Interviewer: Which surface does this minibinder cover on its target, a putative pre-16S rRNA nuclease from Bacteroidota?

The target sequence is: MARILSIDYGAKRCGIAITDPMRVLAYPLTTVHKKDLLNFVIDYCLQNEVDTIVIGEPINNNEKLSPIEIEIQGFINQLEKKLSTVDIVRIDESFTSKMAVRVMIDAGAKKKQRQKKENIDKISAAIILQDYLKMLEL

The starting binder is: QSLFEEFLREIRPFIDDNPDTEDDRRENRELFRAIILVQIARYSAFYERYGSERAREAIELYQQAYRELA

Computed backbone of the complex, before any changes:
């Protein structure tokens, strides 16, 4: 069975998570700078059997496309050109537990603030992916 | 068995290969263990409500990983 990859698309960095080949577990994989994201995802999907990429929709209450959402649309367009066999799926982050989990982890963070932010990014991606796996069961 | 062995193989480089010090390695282990507990809790609530066999299997594998990362 093919893996599912998830992306928590951030302003500077993007958290990445992956499932096992049987799609049972969702776990954090890495954090990459936005400039490196396209090459990383393409390379990963060429070296590993991935059939789905899940990308979070940032929370936006004013109905206007945010600048980061515009960037995500451009990124998706580039992915579709390079990975024609991979499905790209969006998940509304307002329906995930990402914010609650992020708050709990931030409450414990005291040292190495930069490293903790990168960890939070990949954790967020794993939560998004776990929520997607739960949605497949409904 | 092989799914769990593959999972362990894939997460160990994430924990072991990036730390700058032994304190960083320990902190990464503790963080990863905390993430696993959150995922267990969320899947346990989902299993209680819906009875998903995949959720039950995931809970068992997450619990085993939690013990192995101690």
């Amino acid at each position: 069975m093919a893996r599912i990859l998830s992306i928590d698309y951030g302003a500077k960095r993007c958290g990445i998570a992956i499932t096992d080949p049987m799609r049972v577990l969702a776990y954090p994989l890495t954090t990459v700078h936005k400039k490196d994201l396209l090459n990383f995802v393409i390379d990963y999907c060429l070296q590993n059997e991935v059939d789905t990429i899940v990308i979070g929709e940032p929370i936006n209450n004013n109905e206007k496309l945010s600048p980061i959402e515009i960037e995500i649309q451009g990124f998706i367009n580039q992915l579709e050109k390079k990975l024609s066999t991979v499905d790209i799926v969006r998940i509304d982050e307002s329906f995930t537990s990402k914010m609650a989990v992020r708050v709990m982890i931030d409450a414990g963070a005291k040292k190495k603030q930069r490293q903790k932010k990168e960890n939070i990014d990949k954790i967020s991606a794993a939560i998004i992916l776990q929520d997607y796996l739960k949605m497949l069961e409904l | 068995q092989s799914l769990f062995e593959e999972f362990l193989r894939e997460i160990r480089p994430f924990i072991d290969d990036n730390p700058d010090t032994e304190d960083d390695r320990r902190e990464n282990r503790e963080l990863f263990r905390a993430i696993i507990l959150v995922q267990i809790a969320r899947y346990s609530a989902f299993y209680e409500r819906y009875g998903s066999e995949r959720a039950r299997e995931a809970i068992e594998l997450y619990q085993q990983a939690y013990r192995e990362l101690a």

Designer: Its three helices cover the target's loop and strand from Asp20 to Pro28, and a helical face from Asn119 to Glu137. Every structure and effect described here is computed rather than measured. Mutations are always in the binder, and each variant is compared with the parent sequence, the best design so far.

Interviewer: What would you expect from Leu31 to Thr with Phe46 to His?

Designer: Much weaker predicted binding. Leu31 rests on target Asn119 and Ile123, and Phe46 on target Lys134, Glu137 and Leu138. Both replacements are more polar, which may cost hydrophobic packing, but the variant has no reliable placement from which to read new contacts.

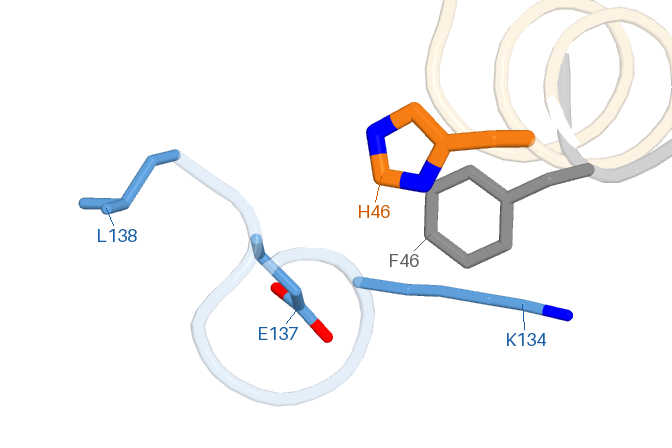
Phe46 to His, with the old side chain gray, the new one orange, and target Lys134, Glu137 and Leu138 blue. Throughout, dashed lines are the polar contacts of just the one model drawn; the discussion ignores those that don't recur across predictions.

Interviewer: How would you classify Leu3 to Phe with Phe46 to Lys?

Designer: Strongly affinity-reducing, by prediction, with no clear binding position. Phenylalanine may crowd Leu3's spot against target Asp20, Met22 and Val24, while Lys46 would replace an aromatic ring with a positive charge near target Lys134.

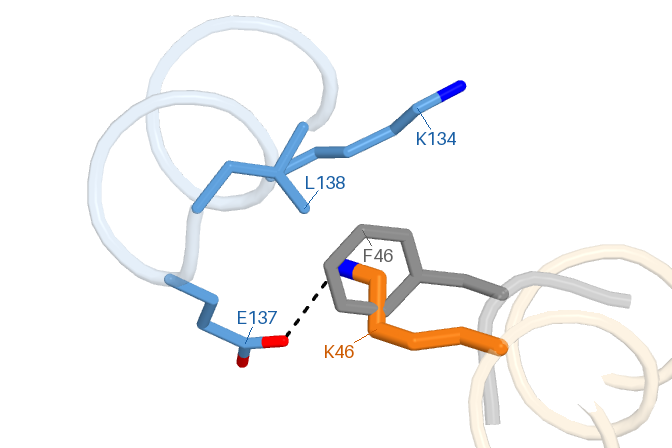
Phe46 to Lys beside target Lys134, Glu137 and Leu138.

Interviewer: How would Glu27 to Phe with Glu57 to Asp change engagement?

Designer: Modelled engagement weakens greatly, and the docking becomes uncertain. Glu27 only grazes target Lys111, and Glu57 lies against target Val24. These modest contacts don't explain so large a loss.

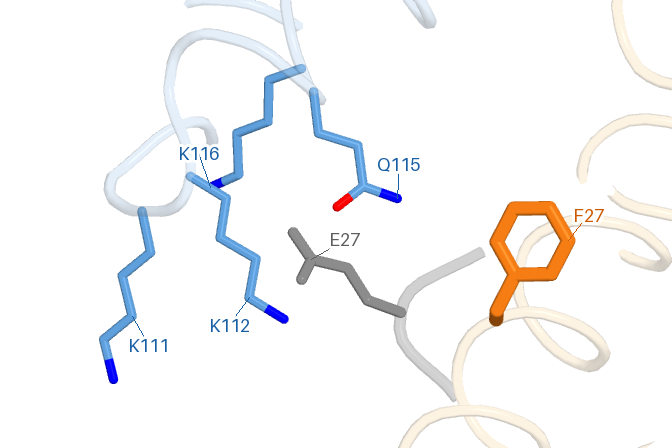
Glu27 to Phe, overlaid on the parent pose, near target Lys111 and Lys112.

Interviewer: Does Ile35 to Val with Gln39 to Glu bind better or worse than the parent sequence?

Designer: Far worse, the prediction says, with no dependable arrangement. Valine may not reach target Ile123 as Ile35 does. Gln39 hydrogen-bonds to the backbone of target Ala26, and glutamate swaps its donor group for a charge.

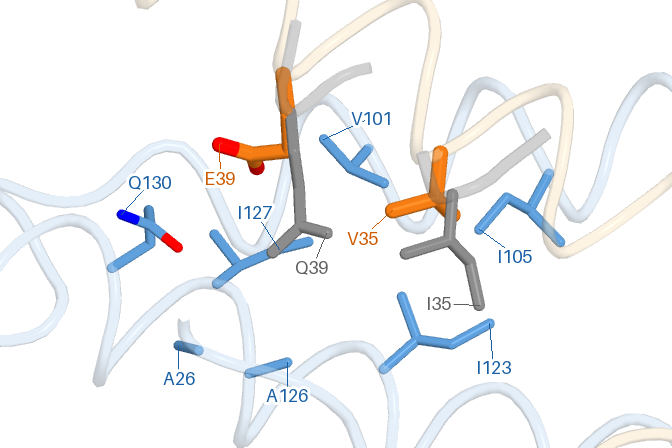
Gln39 to Glu and Ile35 to Val among target Ala26, Ile123 and Gln130.

Interviewer: What should Glu27 to Lys, Glu57 to Asp and Leu61 to Ala do to binding?

Designer: They are expected to weaken it greatly, leaving the complex unresolved. Alanine would shed most of Leu61's packing against target Leu25. Asp57 also appears in an earlier losing variant, but neither isolates it.

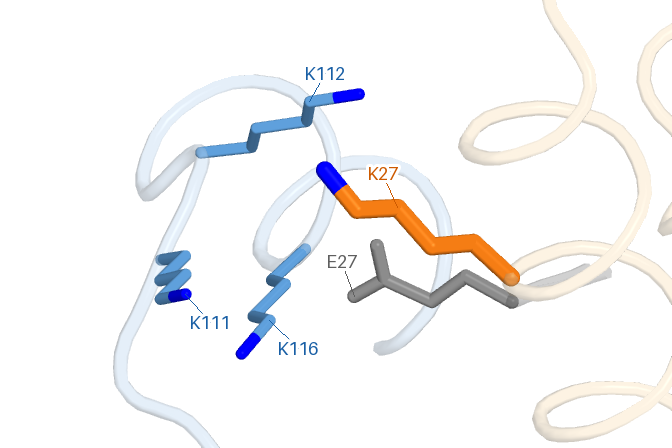
Glu27 to Lys, overlaid on the parent pose, near target Lys111, Lys112 and Lys116.

Interviewer: Where do you class Arg42 to Glu, Tyr43 to Ser and Arg54 to Glu?

Designer: As sharply reducing predicted affinity, without a trustworthy fit. Arg42 and Arg54 form salt bridges with target Asp131 and Glu137 respectively, so glutamates could turn attraction into repulsion. Serine also removes the ring lying against target Gln130 and Lys134.

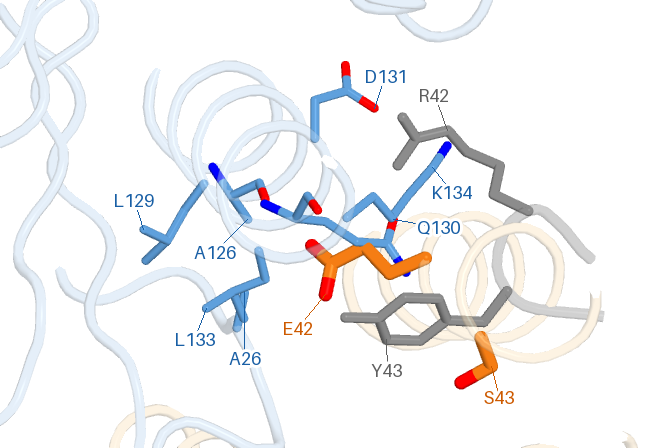
Arg42 to Glu and Tyr43 to Ser, overlaid on the parent pose, near target Gln130, Asp131 and Lys134.

Interviewer: What happens to engagement with Glu6 to Tyr and Arg42 to Asp?

Designer: Computed engagement falls steeply, and the binder's position is unclear. Both mutations remove salt-bridge partners: Glu6 pairs with target Arg3, and Arg42 with target Asp131, which aspartate would probably repel.

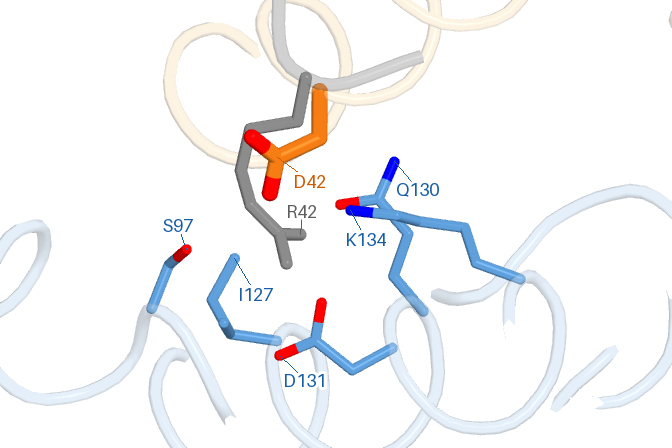
Arg42 to Asp, overlaid on the parent pose, near target Ile127 and Asp131.

Interviewer: Is binding stronger or poorer with Asp24 to Met, Glu27 to Trp and Arg54 to Lys?

Designer: Much poorer in the prediction, with no settled complex. Binder Asp24 and Glu27 make little or no contact. Arg54 hydrogen-bonds to the backbone of target Met22 and Arg23, an arrangement lysine may not reproduce despite keeping the charge.

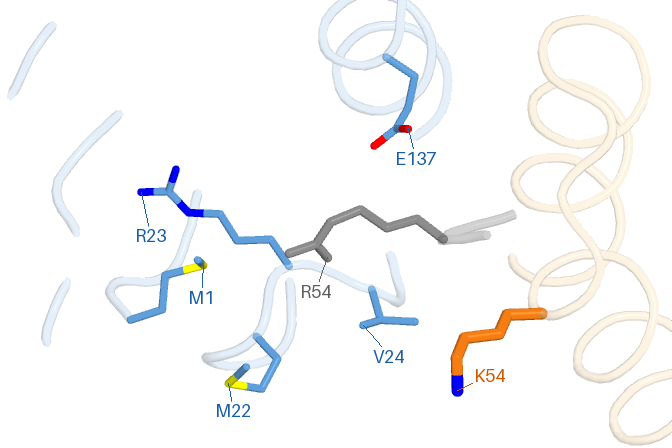
Arg54 to Lys, overlaid on the parent pose, near target Met22, Arg23 and Glu137.

Interviewer: What would you expect from Glu6 to Asp, Gln39 to Leu and Ser52 to Thr?

Designer: Stronger predicted binding, so this becomes the parent sequence. Leu39 gives up the hydrogen bond to target Ala26 but adds packing against target Ala126, keeping its packing and backbone hydrogen bond with target Gln130. That spot may prefer a hydrophobic side chain.

Asp6 loses hold of target Arg3 and Pro21, while Thr52 preserves the hydrogen bond to target Glu137. Elsewhere, binder Phe4 picks up target Leu25, binder Phe7 moves to target Ile18 and Thr19, and binder Leu3 leaves target Asp20 and Val24. No single mutation can take the credit.

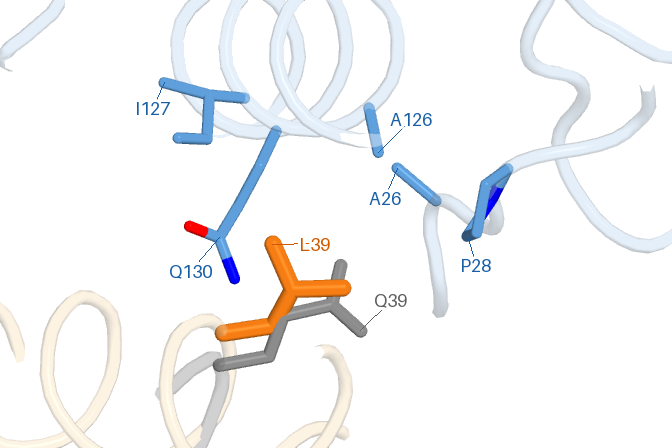
Gln39 to Leu among target Ala26, Ala126 and Gln130.

Interviewer: How would you classify Ile35 to Leu with Tyr62 to Lys?

Designer: Strongly affinity-reducing, as modelled, with doubtful placement. Tyr62 lies against target Leu25 and Tyr27 and hydrogen-bonds to target Ala26 and Gln130, a combination lysine is unlikely to match. Leucine's different branching may also disturb Ile35's fit against target Pro28 and Ile123.

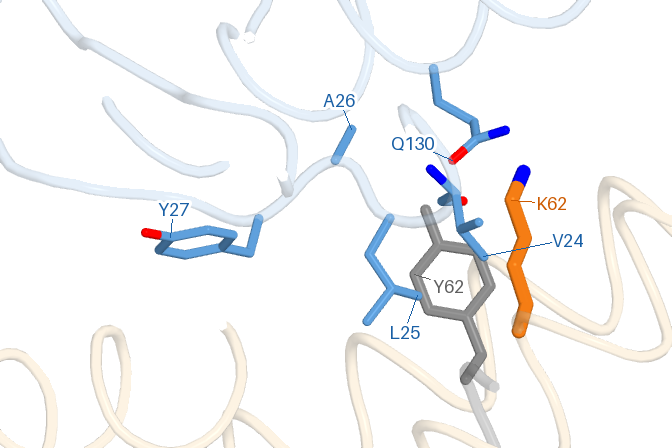
Tyr62 to Lys beside target Leu25, Ala26, Tyr27 and Gln130.

Interviewer: How would Phe4 to Tyr, Leu31 to Met and Leu39 to Asn change engagement?

Designer: Predicted engagement drops heavily, and no convincing complex emerges. Asparagine puts a short polar group where leucine meets target Ala126. Phe4's packing against target Leu25, or Leu31's against target Ile105 and Asn119, could suffer too.

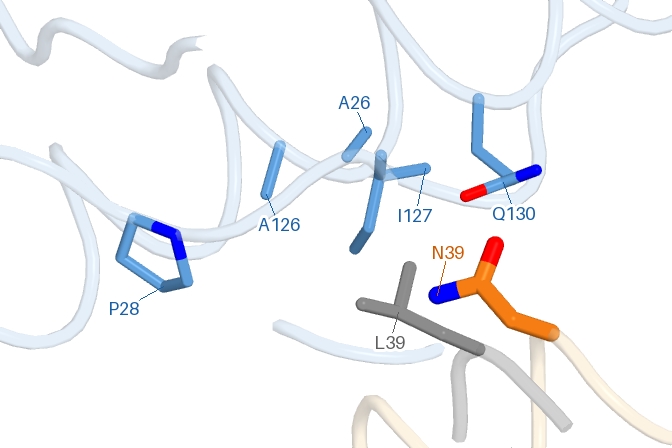
Leu39 to Asn among target Ala126, Ile127 and Gln130.

Interviewer: Does a variant with Phe4 to His, Ile11 to Val and Ala55 to Leu bind better or worse?

Designer: Far worse, by prediction, and its contacts are uncertain. His4 and Val11 offer less hydrophobic surface to target Leu25 and Tyr27 respectively. Ala55's backbone hydrogen-bonds to target Glu137, an approach leucine might obstruct.

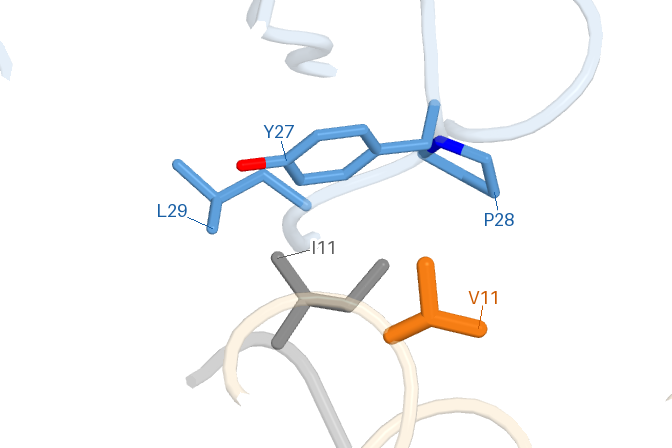
Ile11 to Val beside target Tyr27, Pro28 and Leu29.

Interviewer: What should Glu10 to Trp with Tyr62 to Ile do to binding?

Designer: They are predicted to weaken it severely, leaving the orientation undefined. Tryptophan cannot keep Glu10's salt bridge with target Arg3, and isoleucine lacks Tyr62's hydroxyl for bonding to target Ala26 and Gln130. Either loss could matter.

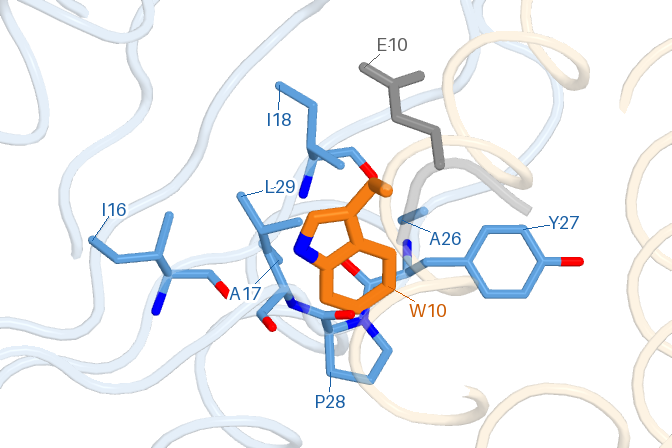
Glu10 to Trp, overlaid on the parent pose, near target Ile18 and Tyr27.

Interviewer: Where do you class Ile11 to Arg, Arg54 to Ile and Leu61 to Trp?

Designer: As greatly reducing computed affinity, with no credible docking. Arg11 brings charge to a packing site on target Tyr27, Ile54 lacks arginine's donors for the backbone of target Arg23, and Trp61 may crowd target Val24 and Leu25.

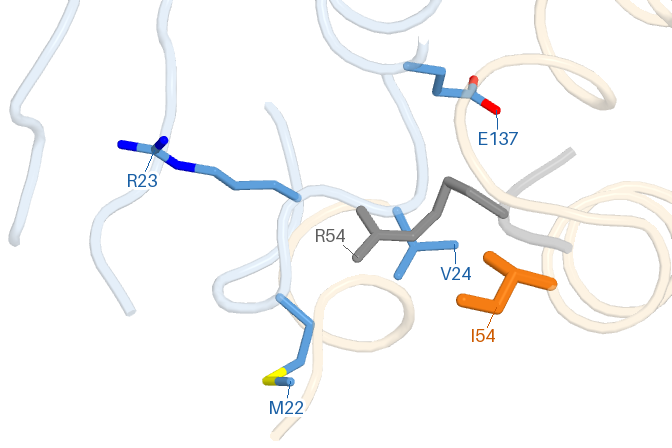
Arg54 to Ile, overlaid on the parent pose, near target Arg23, Val24 and Glu137.

Interviewer: What happens to engagement with Ile35 to Glu and Ala55 to Gln?

Designer: Modelled engagement is far weaker, and the binder cannot be placed reliably. Glutamate would sit against target Pro28 and Ile123, where burying a charge is probably costly. Glutamine adds bulk near target Glu137.

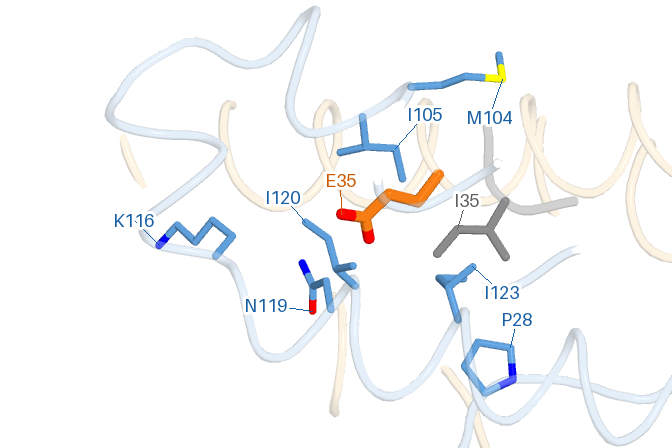
Ile35 to Glu among target Pro28, Met104 and Ile123.

Interviewer: Is binding stronger or poorer with Leu39 to Ile and Ala55 to Gly?

Designer: Much poorer, as predicted, with an ill-defined interface. Isoleucine branches closer to the backbone and may fit badly against target Ala126 and Gln130. Glycine could loosen the helix that presents a backbone hydrogen bond to target Glu137.

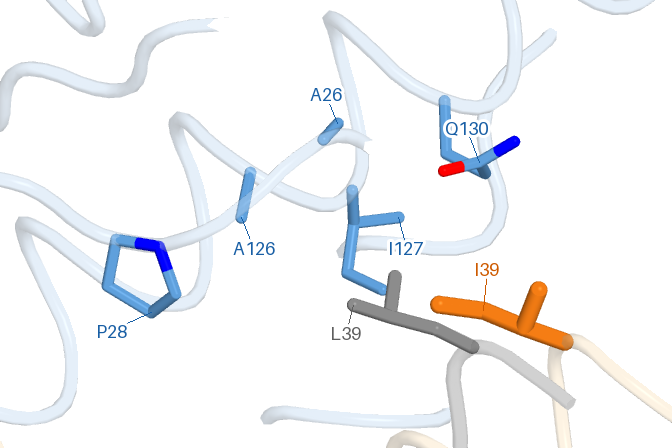
Leu39 to Ile among target Ala126, Ile127 and Gln130.

Interviewer: What would you expect from Glu10 to Asp with Leu31 to Val?

Designer: Much stronger predicted binding, and both join the parent sequence. Asp10 keeps the salt bridge to target Arg3, adding packing against target Ile18 and Tyr27 and a hydrogen bond to that tyrosine. Val31 still touches target Asn119 but leaves target Ile105.

Binder Leu3 regains target Asp20 and Val24, and binder Asp6 meets target Pro21, while binder Phe4 and Phe7 lose their recently gained contacts. The shorter acid may seat the first helix better, though its effect cannot be separated from valine's.

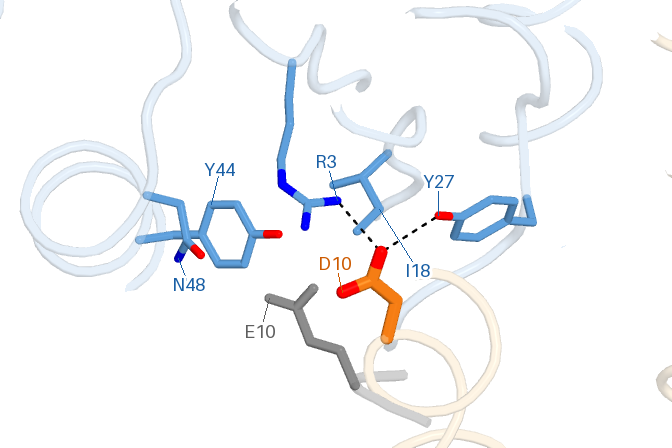
Glu10 to Asp beside target Arg3, Ile18 and Tyr27.

Interviewer: How would you classify Arg42 to Gln with Arg54 to Glu?

Designer: Strongly affinity-reducing in the prediction, with no assured binding mode. Glutamine cannot form Arg42's salt bridge to target Asp131, and Glu54 would probably repel target Glu137 while losing the bond to target Arg23's backbone.

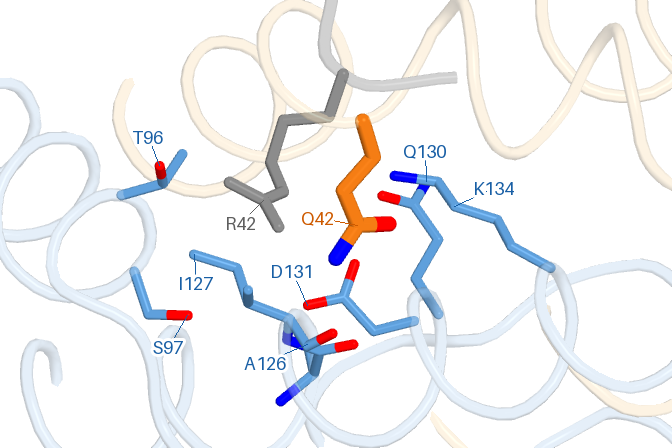
Arg42 to Gln, overlaid on the parent pose, near target Ile127, Asp131 and Lys134.

Interviewer: How would Asp6 to Arg, Phe14 to Ile and Arg54 to Met change engagement?

Designer: Predicted engagement weakens, so the parent sequence stays. Arg6 leaves target Pro21, and Ile14 touches target Leu29 instead of Pro28 and Lys122. Met54 still lies against target Val24 and Glu137 but loses the hydrogen bond to target Arg23. Any of these losses could contribute.

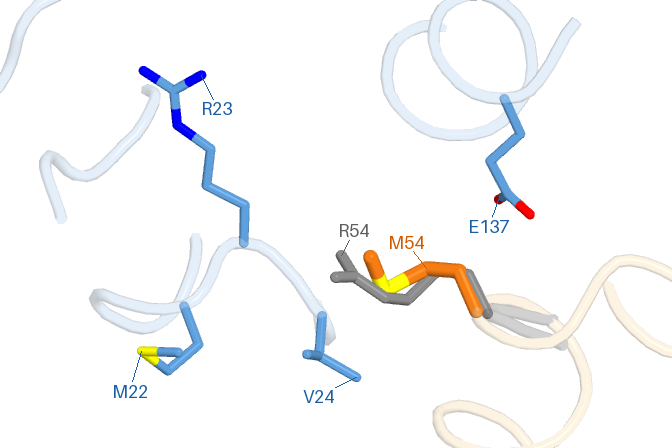
Arg54 to Met beside target Arg23, Val24 and Glu137.

Interviewer: Which design comes out best overall?

Designer: The one carrying Glu6 to Asp, Glu10 to Asp, Leu31 to Val, Gln39 to Leu and Ser52 to Thr. It is predicted to bind far better than the start, with a confidently modelled interface.

Its sequence is: QSLFEDFLRDIRPFIDDNPDTEDDRRENREVFRAIILVLIARYSAFYERYGTERAREAIELYQQAYRELA

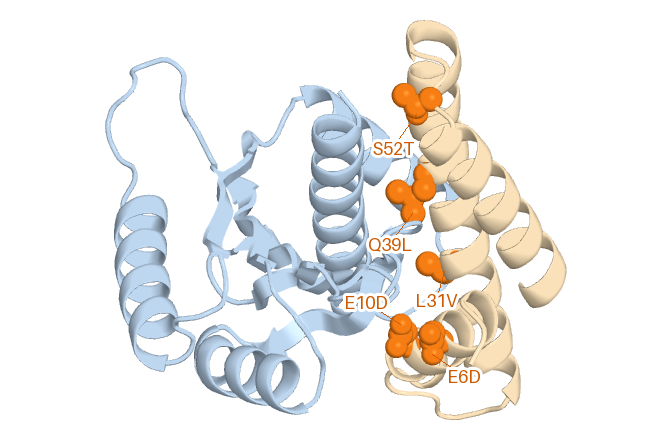
The final complex, target pale blue and binder pale orange, with side chains that differ from the start as orange spheres.

Interviewer: What does this target want from a binder?

Designer: The predictions favor a hydrophobic center: binder Ile35 and Leu39 against target Pro28, Ile123 and Ala126, and binder Phe7, Ile11, Phe14, Leu61 and Tyr62 along target Leu25 to Pro28, with Tyr62 also bonding to the backbone. Aromatic binder Tyr43 and Phe46 cover target Lys134 and Glu137.

Around that center, they favor matched polar groups: a short acid at binder position 10 for target Arg3 and Tyr27, arginine at 42 for target Asp131, a hydroxyl at 52 for target Glu137, and arginine at 54 for the target loop's backbone.

They disfavor variants that put charge into the center, acids at binder positions 42 or 54, or replacements for the contacting aromatic rings or Ala55. Even conservative swaps appear in large predicted losses. Because the mutations all come in combinations, each preference remains an inference.